Substitutions in a minibinder against a DUF306 protein

The target was a DUF306 domain-containing protein from Flavobacteriaceae: MKKALKNLFACAIVVCANVSCSDSENDAETNPVSGSWRVEEVKISDGTLTQRAPNDEDIIITFEEGGAFTGSTSANTFGGRYEIEGTTLTMTEFTTTEVADTPFAGVFFDAISEAIVPNTTYAQFGFSFESQDLILIFGNSGEIVLEKQ

The starting minibinder had this sequence: MKKLIVNFAGFDLEFGGEEIKVSKKKLDDGVLYRFVVTRKGKKVVEEVYVYYDDDGNEKLFLSFSPRYSKEKMKIINSVPDDEFEPDDDVEIQ

A model of the two together, with the target as the first chain:
Amino acid sequence: MKKALKNLFACAIVVCANVSCSDSENDAETNPVSGSWRVEEVKISDGTLTQRAPNDEDIIITFEEGGAFTGSTSANTFGGRYEIEGTTLTMTEFTTTEVADTPFAGVFFDAISEAIVPNTTYAQFGFSFESQDLILIFGNSGEIVLEKQ
Amino acid sequence: MKKLIVNFAGFDLEFGGEEIKVSKKKLDDGVLYRFVVTRKGKKVVEEVYVYYDDDGNEKLFLSFSPRYSKEKMKIINSVPDDEFEPDDDVEIQ
């Protein structure tokens, strides 16, 4: 009765978010972090050091709905793959060029390194939203504040 | 909680903790600063080397950055703890 499933799918268009909503969120919805974000602030070193983005320095991260992300600093590009589960964002791949860069870019890259799960190559963050900002939390009191572009 | 904001080479670094101690050592090409921050009973040590490049521009090197220079790290690691002196020029809030 595979045709009945197609009819139920069509009825889902008509009736029902209820039936479709019993599926996991990754079936039907926009990725909540997708889009382009500017790194506004990094808190690192167990929460003891905060650096805000200089006014003329943009670190941009773009999360694509297909699970790729790309980005740039003043001197480097970076990118990789990410996955969302609940309120957890996992960077399953992270690659970067390694040109000498600004101190703020260094702090940003160090935050990614501090977010690496022990004995893996994955960087993992809890995430939440505050106003228009995406807040990534990691490690012991680490934060990255991202401003929607 | 105490806070210290310093500007080196146009970059603001904000330290925050229950105690913040700043010391420095003048070196041939710059100044090595040492920030010892106590938070929740733990001490975190951060070292910042402020130096001038060949064009006379003030630069900073952060000892915890993955972009560090092996040369700058050798300079930093060559300074014994007892050669740092309190930095009276900073105001901790």

Every structure here was predicted by computer, and every effect was calculated from the modelled interface rather than measured.

1. The first mutant carried L13->F in the binder's second strand, where leucine rested against target L49 and Q51. In the prediction, L13->F appeared to have little effect on binding, so the starting design remained the incumbent, the best so far. Phenylalanine met the same residues, which suggested that the extra bulk had little to add.

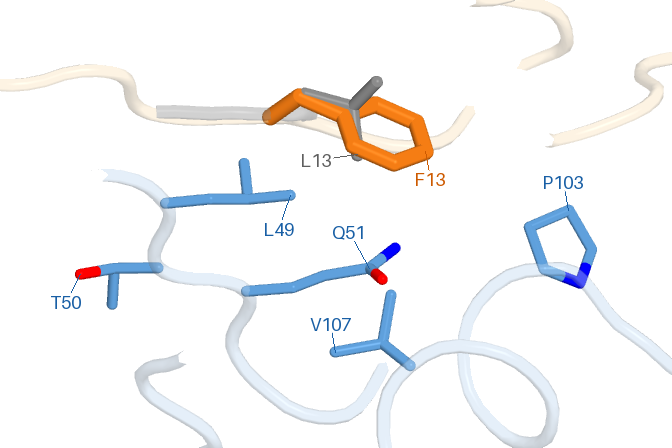
L13->F beside target L49, T50 and Q51, with the old binder laid onto the new pose, the old side chain gray, the new one orange and target residues blue. Throughout, dashed lines are the polar contacts of just the one model drawn; some don't hold up in repeat predictions, and the text doesn't count them.

2. One position earlier, D12->L replaced an aspartate that only grazed target T50 and Q51. Next to the incumbent, this mutant was predicted to bind worse and was set aside. It could not be placed reliably on the target, and the aspartate's faint contacts did not explain the loss.

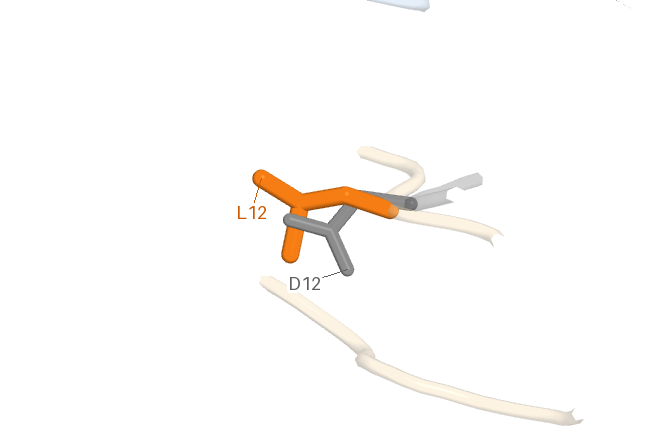
D12->L, with no target residue near enough to be drawn.

3. E14->D shortened a second-strand residue that lay against target T50 and shared a backbone hydrogen bond with it. Given E14->D, predicted binding dropped, and glutamate stayed. The mutant had no dependable bound arrangement. Aspartate generally suits strands less well than glutamate, so it may have unsettled the backbone pairing despite keeping the charge.

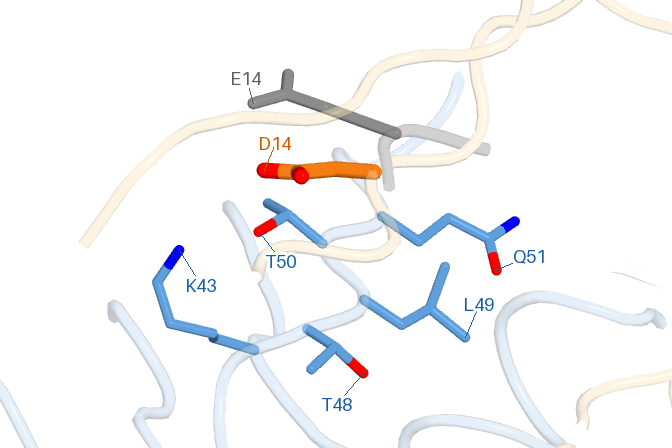
E14->D laid onto the earlier design's pose, near target K43, T48, L49, T50 and Q51.

4. In a binder loop, F64->R replaced a ring that touched target L49, V107 and D110. F64->R appeared to improve modelled binding greatly, and this mutant became the incumbent. Arginine lay against target I44 and D110, hydrogen-bonded to S45, and formed salt bridges with the helical residues D110 and E114. A polar side chain probably suited this acidic patch better than a hydrophobic ring.

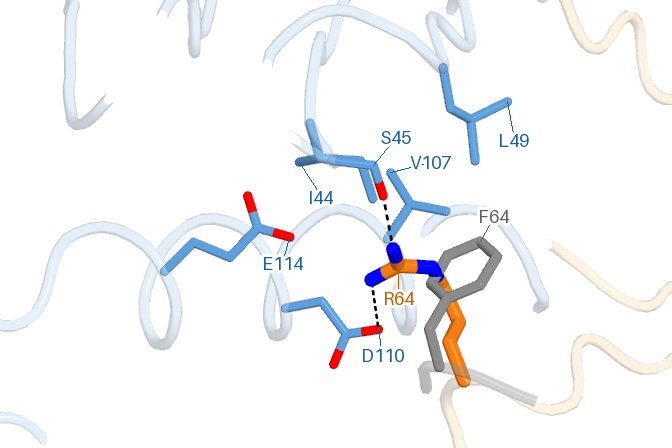
F64->R among target I44, S45, L49, V107, D110 and E114.

5. R64->N then exchanged that arginine, with its salt bridges to target D110 and E114, for a short, neutral amide. The mutant was predicted to bind about as well as the incumbent, which kept arginine. Asparagine touched and hydrogen-bonded to target D110, while binder Y68 gained contact with target F109. A polar partner for D110 may therefore have mattered more than a positive charge.

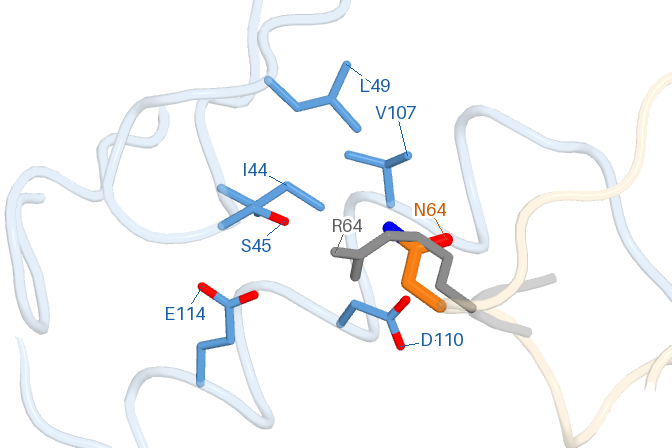
R64->N with target I44, S45, D110 and E114.

6. Along the same loop, R67->I replaced an arginine that by now only brushed target E98 and F109. Computed binding fell with this substitution, and it was not kept. Isoleucine made just a glancing contact with E98. Such light contacts explained little, though a longer-range attraction to that glutamate may have been lost.

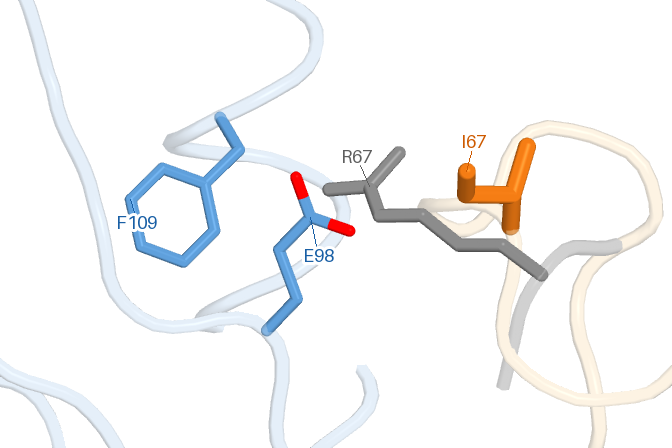
R67->I beside target E98 and F109.

7. In the binder's fourth strand, E46->H changed a glutamate that hydrogen-bonded to target S45. E46->H appeared to improve predicted binding, and it joined R64 in the incumbent. Histidine hydrogen-bonded to target T48 instead and leaned on L49. The likely advantage was a compact ring that offered both a polar bond and a surface for packing.

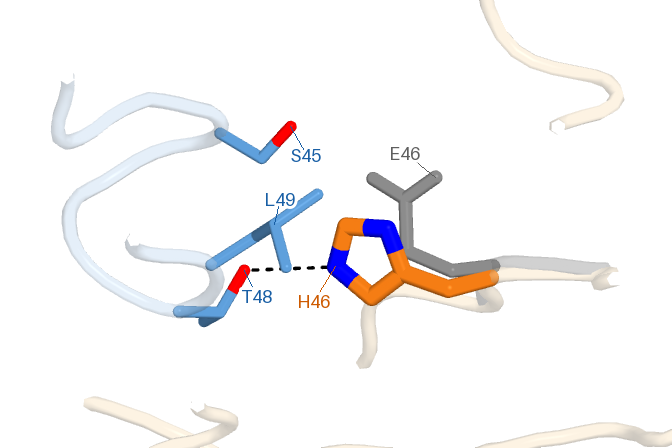
E46->H beside target S45, T48 and L49.

8. L13->S put a small polar residue in the second strand, where leucine now rested on target Q51. Compared with the incumbent, the mutant was expected to bind about equally well, so leucine stayed. Serine hydrogen-bonded to Q51, while binder R64 lost its bond to target S45. With phenylalanine also tolerated, position 13 seemed undemanding about size and polarity.

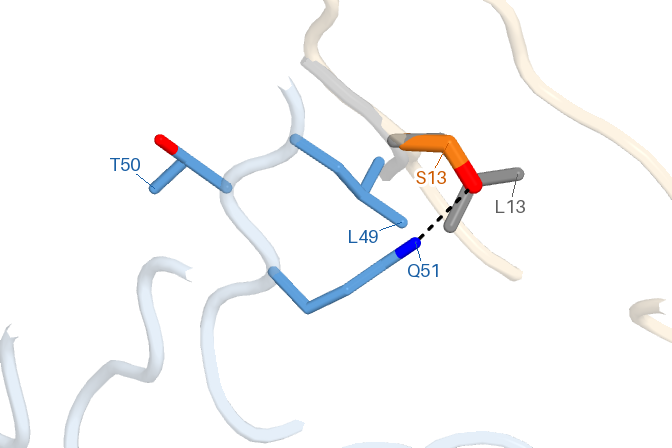
L13->S near target L49, T50 and Q51.

9. F15->Q removed a second-strand ring that sat against target L49. With F15->Q, predicted binding dropped sharply, and the incumbent stood. No trustworthy placement on the target emerged, so new contacts could not be read. Glutamine was probably a poor replacement for hydrophobic packing against leucine, although an effect on the binder's own fold was also possible.

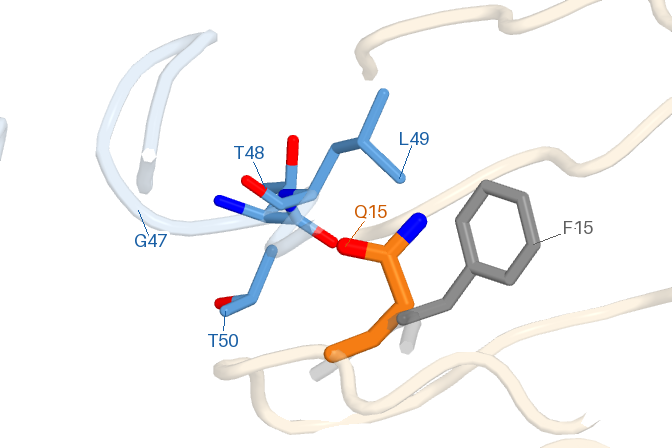
F15->Q laid onto the earlier design's pose, beside target G47, T48, L49 and T50.

10. H46->Y enlarged the fourth-strand ring that hydrogen-bonded to target T48 and touched L49. The substitution appeared to impair computed binding, so histidine was retained. Tyrosine kept those contacts and added a bond to target S45, while binder L13 reached target L49 and binder R67 bonded to target T96. However, binder R39, V44 and Y68 lost contacts with target S141, T48 and D101, respectively. The larger ring may have shifted the binder at a net cost.

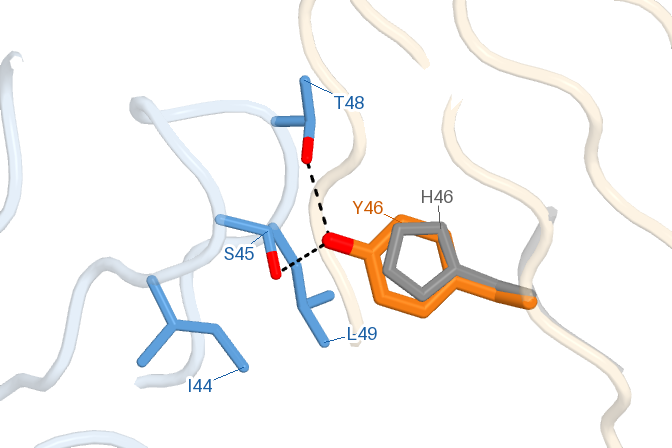
H46->Y near target I44, S45, T48 and L49, with the old binder laid onto the new pose.

11. In the same strand, V44->T introduced a hydroxyl where valine pressed against target T48. Next to the incumbent, this mutant was modelled as binding about equally well, and valine stayed. Threonine only skimmed target S45 and T48, suggesting that close packing here contributed little.

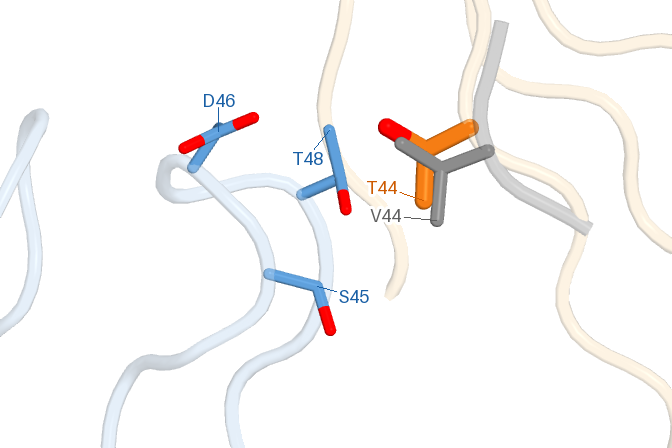
V44->T beside target S45, D46 and T48.

12. E14->H replaced the second-strand glutamate that touched target T50 and paired with its backbone. Predicted binding stayed level, leaving the incumbent unchanged. Histidine preserved both the packing and the backbone hydrogen bond. Read alongside the aspartate mutant, this implied that strand pairing counted for more than negative charge.

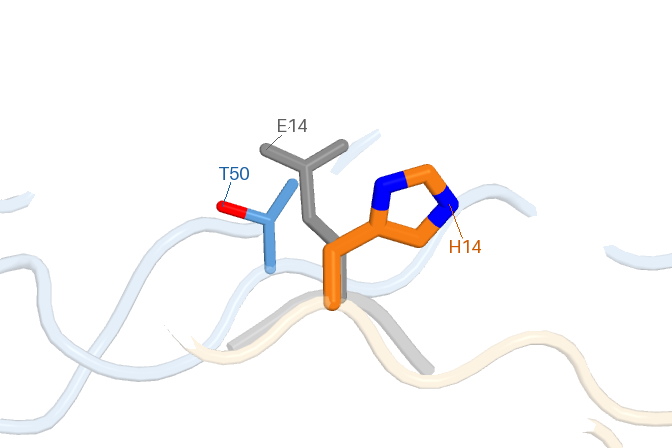
E14->H beside target T50.

13. In the binder's fifth strand, L60->V trimmed a side chain lying on target P103. L60->V appeared to leave modelled binding much the same and was not carried forward. Valine still reached P103, as binder L62 now did, and binder L13 regained target L49. A smaller hydrophobic residue seemed sufficient, perhaps helped by those adjustments.

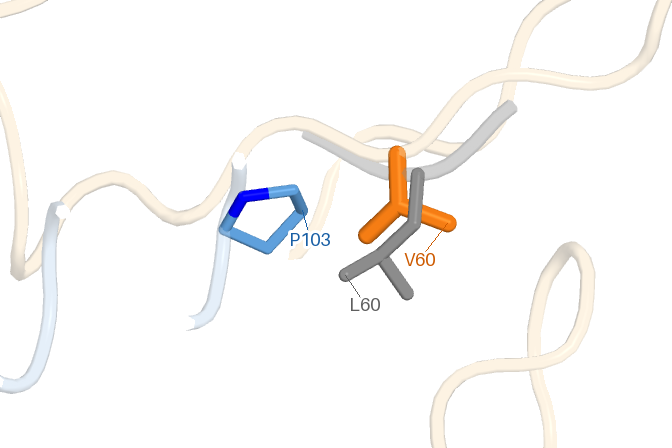
L60->V beside target P103.

14. V44->H placed a ring in the fourth strand, where valine contacted target T48. Against the incumbent, the mutant was predicted to bind about as well, and valine again stayed. Histidine touched target S45, D46 and T48 and hydrogen-bonded to D46, while binder L62 met target P103. The contacts did not explain the lack of gain, though bonds at a protein surface often merely replace bonds to water.

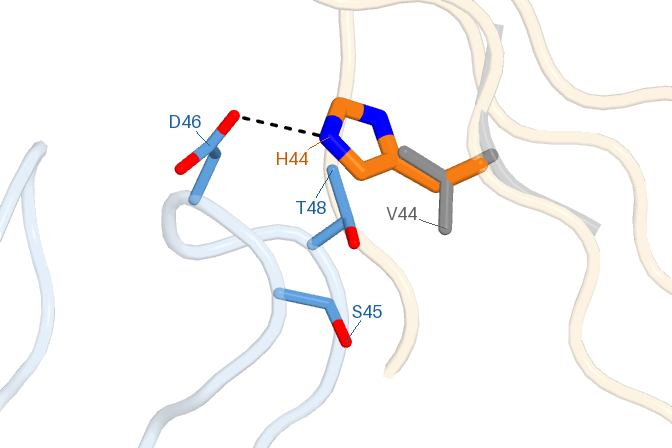
V44->H near target S45, D46 and T48.

15. F11->Y added a hydroxyl to a second-strand ring that rested on target P54 and P103. Given F11->Y, predicted binding rose, and this mutant became the incumbent. Tyrosine kept the proline contacts, reached target F104 and hydrogen-bonded to target E57. Binder S65 also gained contact with target G106 and a bond to D110. The hydroxyl probably helped by finding a polar partner while the ring preserved its packing.

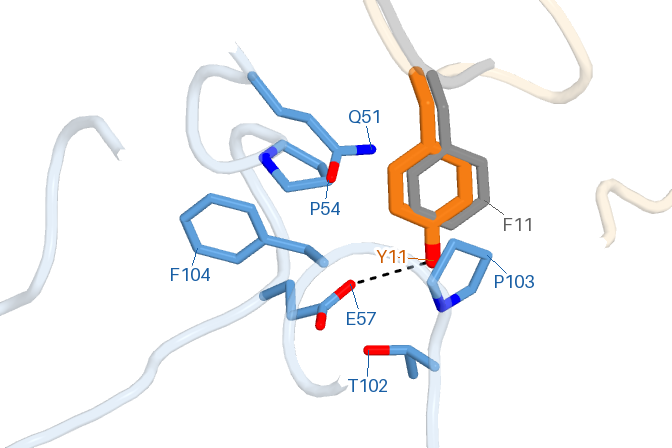
F11->Y among target P54, E57, P103 and F104.

16. G16->K added a long side chain where a second-strand glycine formed a backbone hydrogen bond with target T48. G16->K appeared to have no real effect on computed binding, so glycine stayed. Lysine kept the backbone bond, although binder S65 and R67 lost their packing against target G106 and F109, respectively. This position seemed to work mainly through its backbone.

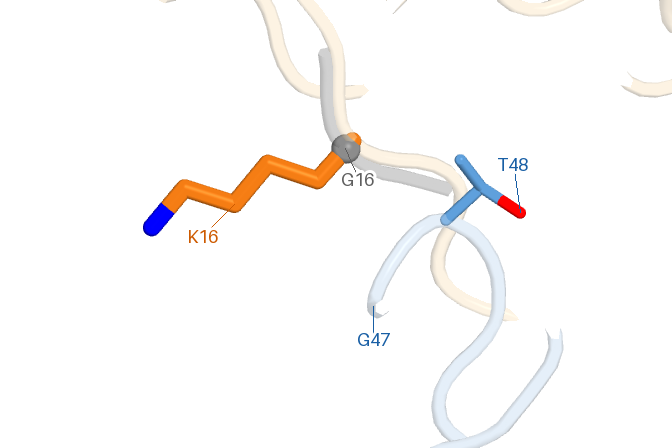
G16->K beside target G47 and T48.

The best design overall combined F64->R, E46->H and F11->Y. Its interface was modelled with confidence, and it was predicted to bind far better than the start. Its sequence was: MKKLIVNFAGYDLEFGGEEIKVSKKKLDDGVLYRFVVTRKGKKVVHEVYVYYDDDGNEKLFLSRSPRYSKEKMKIINSVPDDEFEPDDDVEIQ

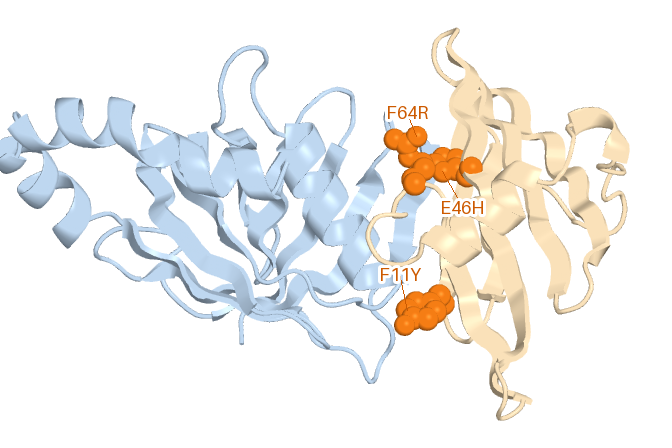
The whole final complex, with the target pale blue, the binder pale orange and the side chains changed by F11->Y, E46->H and F64->R as orange spheres.

Taken together, the predictions favored a binder strand that paired with target T48 and T50 through the backbones of binder positions 16 and 14. Along that strand, they favored phenylalanine at 15 against target L49, and tyrosine at 11 to cover target P54, P103 and F104 while bonding to E57. Elsewhere they preferred histidine at binder position 46, beside target T48 and L49, and a polar hydrogen-bond donor at binder position 64, facing the acidic helix. Arginine and asparagine served about equally there. Binder positions 13, 16, 44 and 60 tolerated the alternatives tried.

The predictions argued against glutamine at binder position 15 and phenylalanine at 64 most strongly. They also disfavored aspartate at 14, glutamate or the bulkier tyrosine at 46, and the hydrophobic replacements tried for binder D12 and R67, even though those charged residues hardly met the target when changed. Extra contacts alone did not ensure better predicted binding, and a new hydrogen bond seemed most useful when the packing around it survived.